The target is a BolA family transcriptional regulator, a member of a widespread group of small proteins. Its binding site combines a helical surface of hydrophobic and basic side chains, a stretch of beta strand, and a histidine-rich helical segment with its flanking loops.

Target sequence: MSSAPNPRVALIQAALQGLAPVSLDVVDESHKHAGHEGARDGRGHFAVDIVSEVFAGLAPLARHRRVFAAVGSLMQTDIHALSIKARTPAEAGL

The binder is a helical miniprotein of 88 residues, starting from this sequence: NEALEEETPQERLIIIRGFDAQLASALYDFTEANPGGATDRQARRLLRSLWRMARKAARRYPGIITPRVAERVVRKHERYLRAWRAAQ

Folding the sequences together gives this model.
Amino acid sequence: MSSAPNPRVALIQAALQGLAPVSLDVVDESHKHAGHEGARDGRGHFAVDIVSEVFAGLAPLARHRRVFAAVGSLMQTDIHALSIKARTPAEAGL
Amino acid sequence: NEALEEETPQERLIIIRGFDAQLASALYDFTEANPGGATDRQARRLLRSLWRMARKAARRYPGIITPRVAERVVRKHERYLRAWRAAQ
């Protein structure tokens, strides 16, 4: 259960639990983009590092699709950009 | 294994935005590490790193991060770097 002070990070973390991650790191990087054109739409910029067996056998685009499907409507309400590192436990040395 | 088909316009946008985001983050970290400004050597080294990131992204998403997309995004961040240096 997340108790982070950033509610958007908590929402993304909760959504990504559907991919059964063995490791999940979500960082709000919105402050790094405050001067960029996308900052005016009110949605944030997030980096995700996720390790899950669900990615086994999947090419990068397919992994993106799994992550994007899991975050769902957050892409319309809360996420402007999502930087994704998606690995299996084997790829992550676990 | 999911069957892969051509990306949707939405998937294309998301992937390009993610690539742009990675470069923006790298530039931000560079400016934080060099609060007084950067030498020409340091700036060239950052630009080489941005191009390396672009080549990696193009290998991962070849139909999406095309040479044109990569160049447009990298040149955008080069302009931001130049503006930041001029303001120092």
């Amino acid at each position: 259960m997340s108790s982070a002070p950033n509610p958007r990070v908590a929402l993304i973390q909760a959504a990504l639990q559907g991919l059964a991650p063995v490791s999940l790191d979500v960082v709000d990087e919105s402050h790094k983009h405050a001067g960029h054109e996308g900052a005016r739409d009110g949605r944030g910029h997030f980096a995700v590092d996720i390790v899950s067996e669900v990615f086994a056998g999947l090419a990068p685009l397919a992994r993106h699709r799994r992550v994007f499907a899991a975050v769902g409507s957050l892409m319309q309400t809360d996420i402007h950009a999502l930087s994704i590192k998606a690995r299996t436990p084997a790829e992550a040395g676990l | 294994n999911e069957a892969l088909e051509e990306e949707t316009p939405q998937e294309r946008l998301i992937i390009i935005r993610g690539f742009d985001a990675q470069l923006a983050s790298a530039l931000y970290d560079f400016t934080e590490a060099n609060p007084g400004g950067a030498t020409d050597r340091q700036a060239r080294r950052l630009l080489r790193s941005l191009w390396r990131m672009a080549r990696k992204a193009a290998r991962r998403y070849p139909g999406i991060i095309t040479p044109r997309v990569a160049e447009r995004v990298v040149r955008k961040h080069e302009r931001y770097l130049r503006a930041w240096r001029a303001a120092q």

The binder's first helix supplies most of the starting interface. It runs from target Arg65, Phe68 and Met75, past the strand residues Ala81 and Ser83, to His31, Lys32 and His33. The binder's N-terminal loop lies by target Leu61 and Arg65, while the end of its second helix and the following loop meet target Pro60 and His64.

All structures and binding outcomes here are predictions, with no affinity measurements behind them. Each design is compared with the parent sequence, meaning the best one so far.

The first design, Ser25Gln in the binder's first helix, is a poorer predicted binder. The serine hydrogen bonds to target Glu29 and Lys32. Glutamine can also make hydrogen bonds, but it may be too long for the space. That remains an inference, since the altered binder cannot be reliably placed on the target.

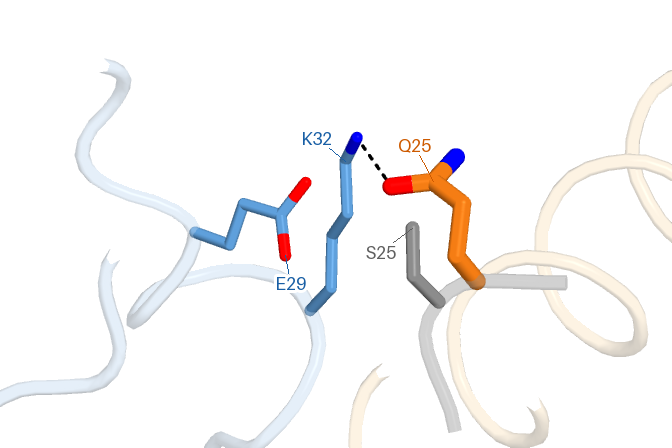
Ser25Gln beside target Glu29 and Lys32, with the old side chain in gray, the new one in orange and target residues in blue. Here and below, any dashes link polar atoms that lie close in one sampled model; the discussion ignores those that don't recur across predictions.

Pairing Ala21Phe with Tyr28Ser, both in the first helix, also gives a poorer predicted binder. In the parent sequence, Ala21 grazes target His33, His45 and Ala81, and Tyr28 rests against target His31 and Lys32. The new complex is too uncertain to inspect. Added bulk at one position or a lost ring at the other could be responsible, and this design cannot separate them.

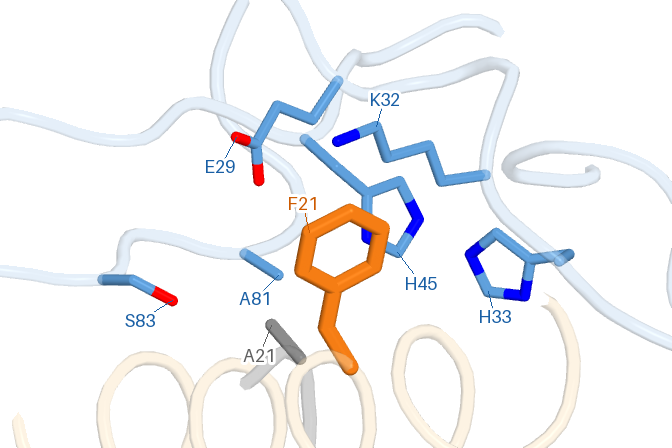
Ala21Phe among target residues including His33, His45 and Ala81.

Ile14Trp, earlier in the same helix, makes a far better predicted binder. Both side chains lie against target Phe68 and Met75, but tryptophan's broad ring probably covers this hydrophobic patch more fully, and aromatic rings pair well with both phenylalanine and methionine. Binder Glu11 loses its close fit against target Arg65, evidently a tolerable change. This design becomes the parent sequence.

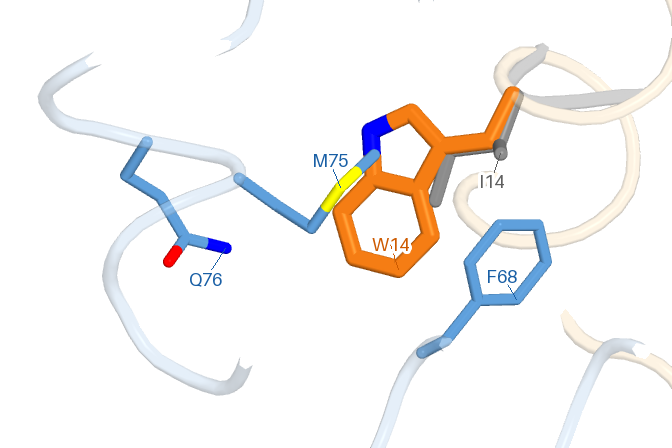
Ile14Trp with target Phe68, Met75 and Gln76.

With Gly18Arg, one helical turn along, the design is a far poorer predicted binder. Glycine makes only glancing contact with Leu82 and Ser83 on the target's strand, and the arginine version yields no trustworthy bound arrangement. The helix probably passes too close to the strand here to admit a long, charged side chain.

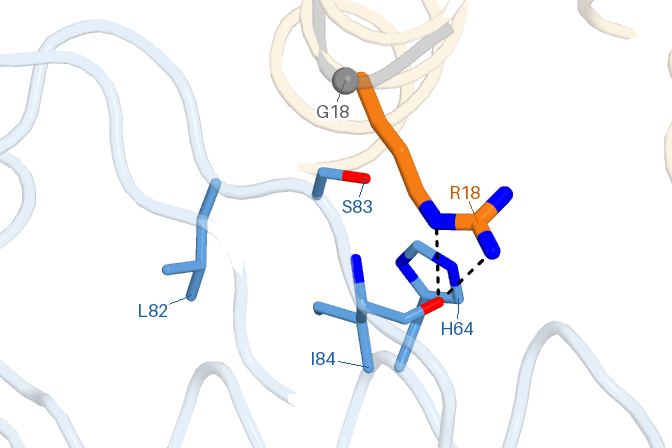
Gly18Arg near target His64, Leu82, Ser83 and Ile84.

Next door, Arg17Val produces a poorer predicted binder. Arg17 sits near target Arg43, an apparently unfavorable meeting of positive charges, but it also lies along target His80 and Ala81 and hydrogen bonds to the His80 backbone. Valine keeps only the Ala81 contact. Those losses seem to outweigh both the relief of repulsion and a new backbone hydrogen bond between binder Gly18 and target Ser83.

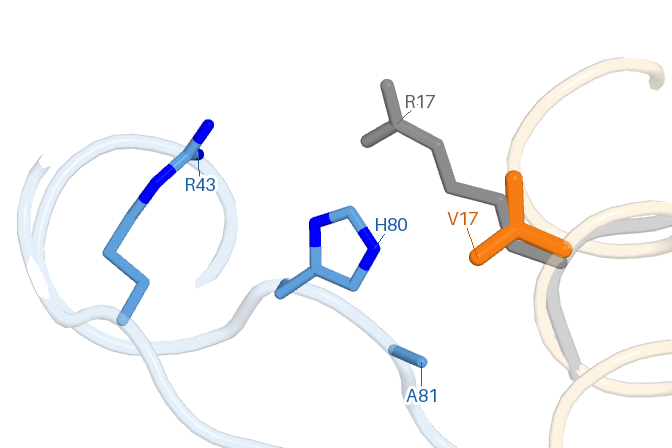
Arg17Val with target Arg43, His80 and Ala81.

Arg60Asp, at the end of the binder's second helix, gives a better predicted binder and is carried forward. Old and new residues both touch target Pro60, and elsewhere binder Glu11 settles back against target Arg65. A negative charge may suit this rather basic target helix, though the local contacts do not establish why the replacement helps.

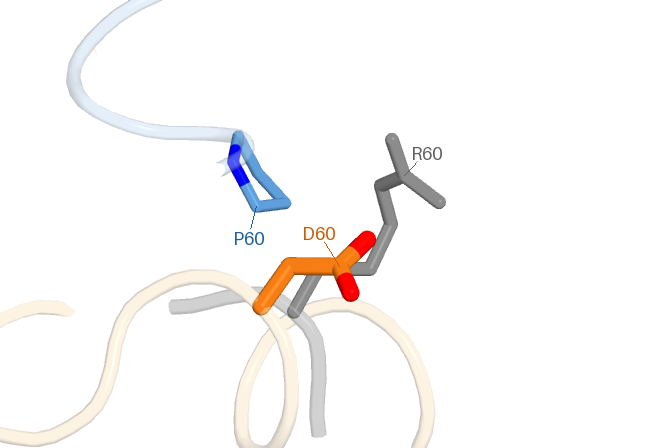
Binder replacement Arg60Asp next to target Pro60.

Combining Glu2Pro in the N-terminal loop with Ser25Ala leaves predicted binding about the same, so neither is kept. Proline gives up a faint contact with target Arg65. Alanine loses the hydrogen bonds to target Glu29 and Lys32, and only brushes those residues and His33. Unless the two replacements offset each other, small size may matter more at position 25 than hydrogen bonding.

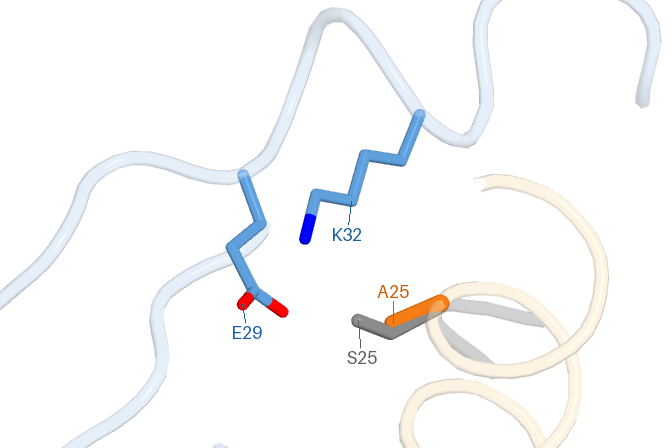
Ser25Ala facing target Glu29 and Lys32.

Glu2Asp is likewise neither a better nor a poorer predicted binder. The shorter side chain keeps its negative charge but has no lasting contact with the target, suggesting that glutamate's slight touch on target Arg65 contributes little.

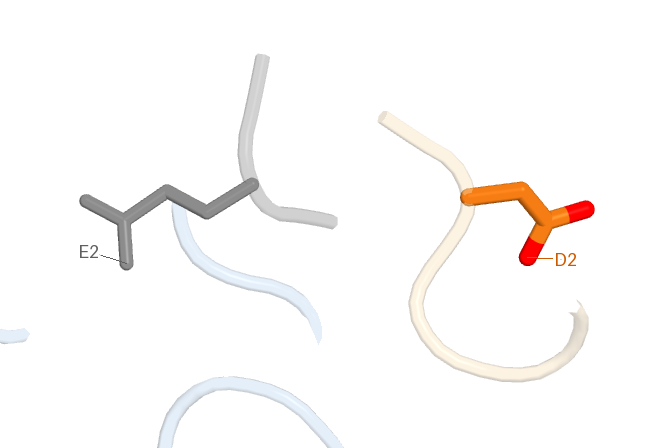
Glu2Asp, with the old binder overlaid on the new pose and no target residue near enough to draw.

Farther along that loop, Glu6Gly makes no appreciable difference to predicted binding. This position hydrogen bonds to target Arg65 through its backbone, and glycine preserves the bond. A main-chain interaction can survive even the removal of the whole side chain.

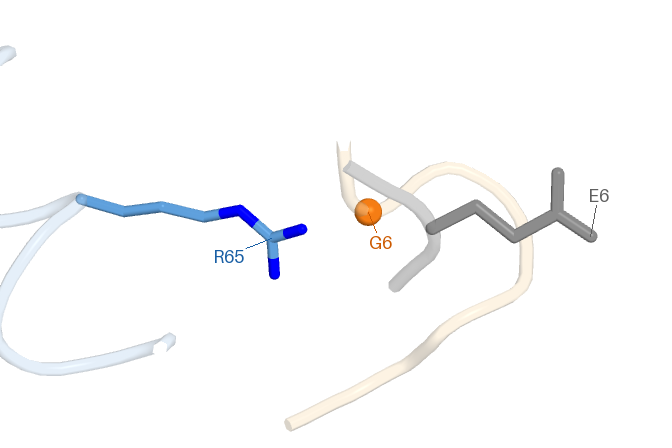
Glu6Gly alongside target Arg65.

The Ala3Val design is also level with the parent sequence as a predicted binder. Neither alanine nor valine holds a steady contact with the target from this loop position, so the extra hydrophobic surface presumably goes unused. None of these loop replacements is retained.

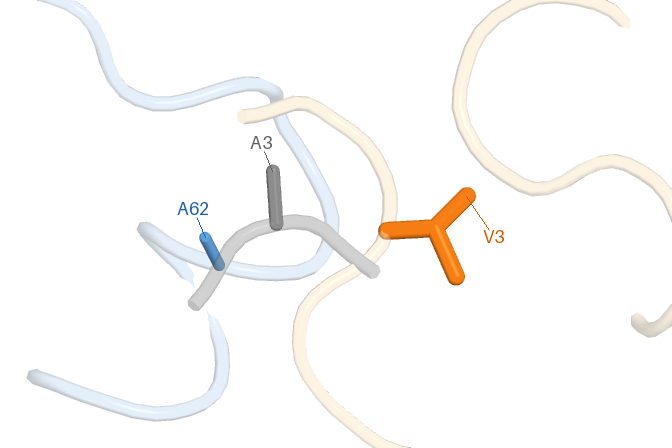
Ala3Val with target Ala62.

Back in the first helix, Arg17Tyr yields a far poorer predicted binder. Tyrosine still lies against target His80 and Ala81 and removes the positive charge near target Arg43, but the hydrogen bond to the His80 backbone is gone. Valine lacks that bond too, so the larger penalty here may reflect a rigid ring fitting badly where a flexible chain is comfortable.

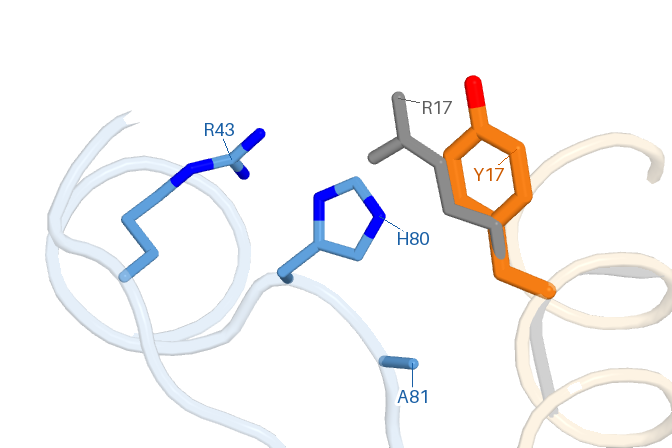
Arg17Tyr beside target Arg43, His80 and Ala81.

A small polar replacement at the same position, Arg17Thr, makes a poorer predicted binder. Threonine only skims target His80 and Ala81 and does not form the backbone hydrogen bond. Its hydroxyl could in principle donate one, but it apparently lacks arginine's reach.

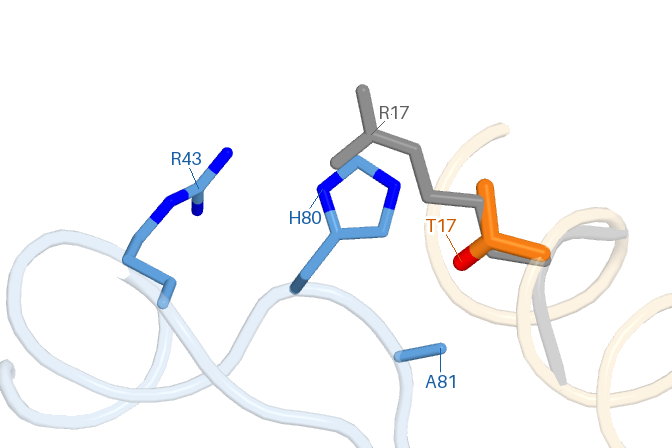
Arg17Thr and target residues Arg43, His80 and Ala81.

When Glu2Tyr accompanies Arg17Thr, the result is a far poorer predicted binder. Threonine shows the same losses as before, and Tyr2 finds no stable partner in place of glutamate's marginal contact with target Arg65. Comparison with Arg17Thr alone suggests that the tyrosine adds a cost, but the contacts do not explain it. The parent sequence keeps Glu2 and Arg17.

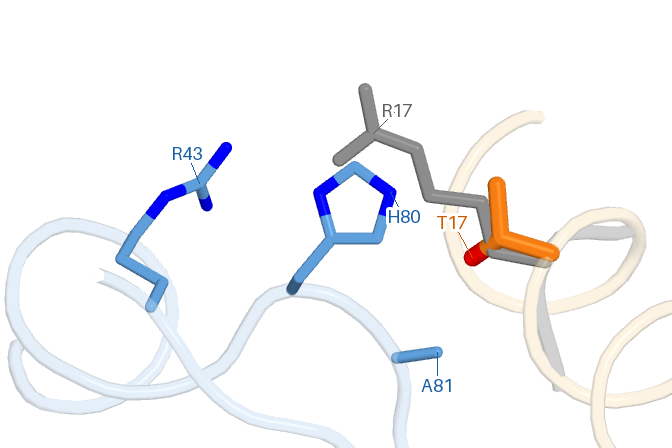
Arg17Thr in the design that also carries Glu2Tyr, with target Arg43, His80 and Ala81.

Glu7Val in the N-terminal loop and Gln22Asp in the first helix together give a better predicted binder. Glu7 only grazes target Leu61 and Arg65, whereas valine nestles against Leu61, a natural hydrophobic match. Gln22, which hydrogen bonds to target Ser83 in the starting complex, hardly reaches it in the parent sequence, and aspartate makes that bond again. Either change could account for the gain, and both are carried forward.

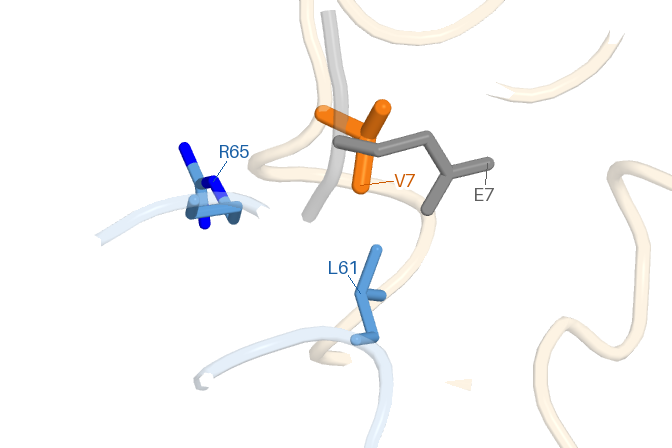
Glu7Val near target Leu61 and Arg65.

The design with Glu11Trp and Ser25Trp, both in the first helix, is a far poorer predicted binder. In the parent sequence, Glu11 lies against target Arg65 and Phe68 and forms a salt bridge with that arginine, while Ser25 hydrogen bonds to target Lys32. No dependable complex emerges with the two tryptophans. Losing the salt bridge and crowding position 25 are both plausible causes, but their shares are unknown.

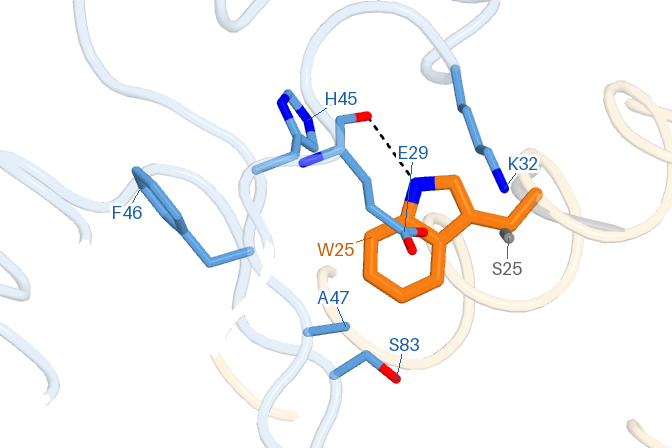
Ser25Trp among target residues including Glu29, Lys32, His45 and Ser83.

Tyr61Phe, in the loop after the binder's second helix, makes a better predicted binder and joins the parent sequence. Both rings sit against target Pro60, Leu61 and His64, and removing the hydroxyl eliminates a hydrogen bond to His64. A partly buried hydroxyl must give up favorable interactions with water, and this bond may not repay that cost.

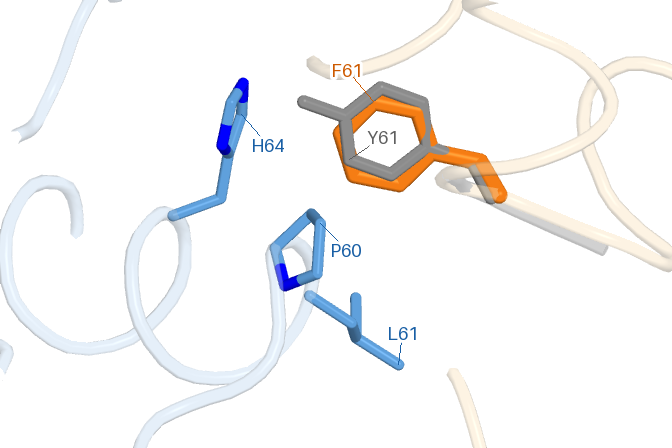
Binder replacement Tyr61Phe with target Pro60, Leu61 and His64.

Glu5Asp gives a comparable predicted binder and is not adopted. Shortening this N-terminal loop side chain removes a fleeting contact with target Arg65, which seems as dispensable as the one at position 2.

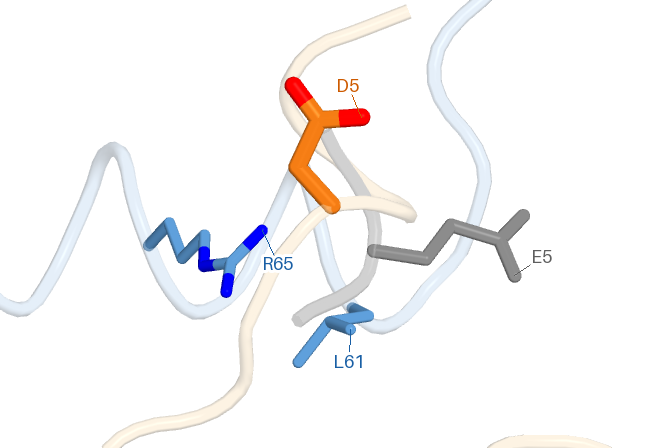
Glu5Asp shown with target Leu61 and Arg65.

Predicted binding also holds steady with Ile64Val, in the loop after the second helix. The binder's isoleucine just reaches target Leu61, and valine, one carbon smaller, makes no consistent contact. The position appears peripheral, and the parent sequence stays as it is.

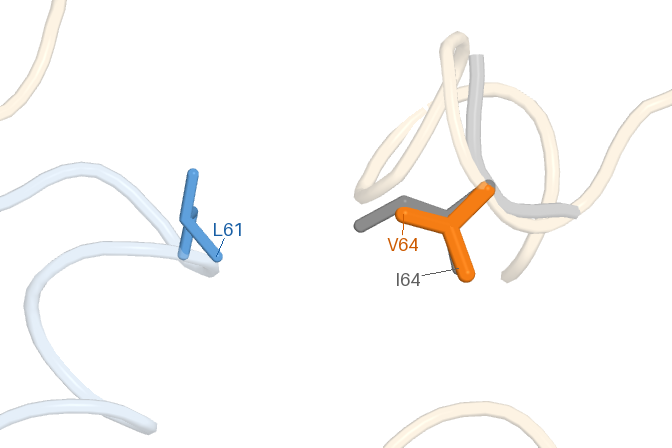
Ile64Val and target Leu61.

Tyr28Ser on its own is about as good a predicted binder as the parent sequence and is not kept. Serine maintains the contact with target Lys32 while losing the one with His31, so the ring seems unnecessary. This points to Ala21Phe as the likelier problem in the earlier pair, although the parent sequence has changed in between.

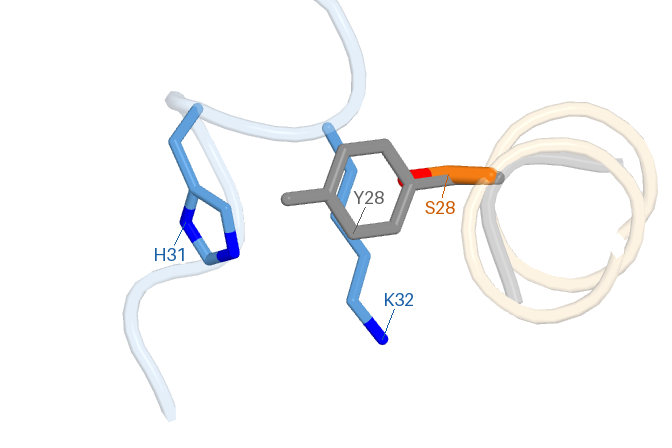
Tyr28Ser beside target His31 and Lys32.

The best design overall carries Glu7Val, Ile14Trp, Gln22Asp, Arg60Asp and Tyr61Phe. It is a far better predicted binder than the starting sequence, and its interface is modelled with confidence.

Final sequence: NEALEEVTPQERLWIIRGFDADLASALYDFTEANPGGATDRQARRLLRSLWRMARKAARDFPGIITPRVAERVVRKHERYLRAWRAAQ

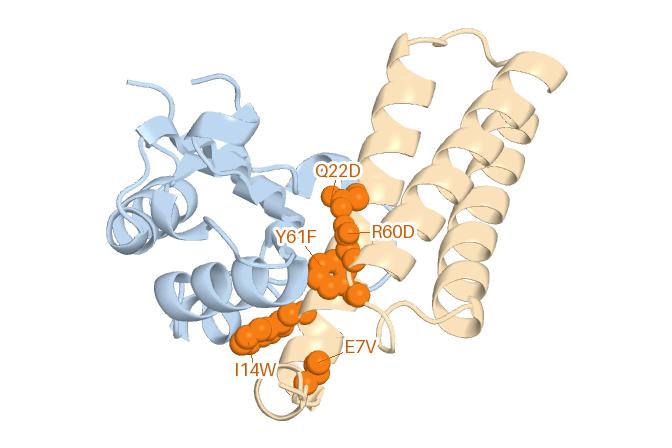
The whole final complex, with the target in pale blue, the binder in pale orange and side chains that differ from the start as orange spheres.

For this target, the predictions favor a helix laid across the site, with a large aromatic residue at binder position 14 covering target Phe68 and Met75. At binder position 61, they prefer phenylalanine to tyrosine against target Pro60, Leu61 and His64, and at binder position 60, aspartate to arginine. Position 17 does best with arginine among the residues tried, probably because it reaches the backbone of target His80. Valine at 7 and aspartate at 22 are favored as a pair. The final model also retains salt bridges from binder Glu11 to target Arg65 and from binder Asp29 to target Lys32, though neither is tested alone.

The predictions argue against bulk where the helix runs close to the target: glycine suits position 18, serine or alanine suits 25, and position 21 probably needs to stay small. Modest replacements at binder positions 2, 3, 5, 6 and 64, or removing the ring at 28, change little. Finally, they caution against judging a side chain by one feature, since the best predicted binder keeps an arginine near a like charge and gives up a hydrogen bond to target His64.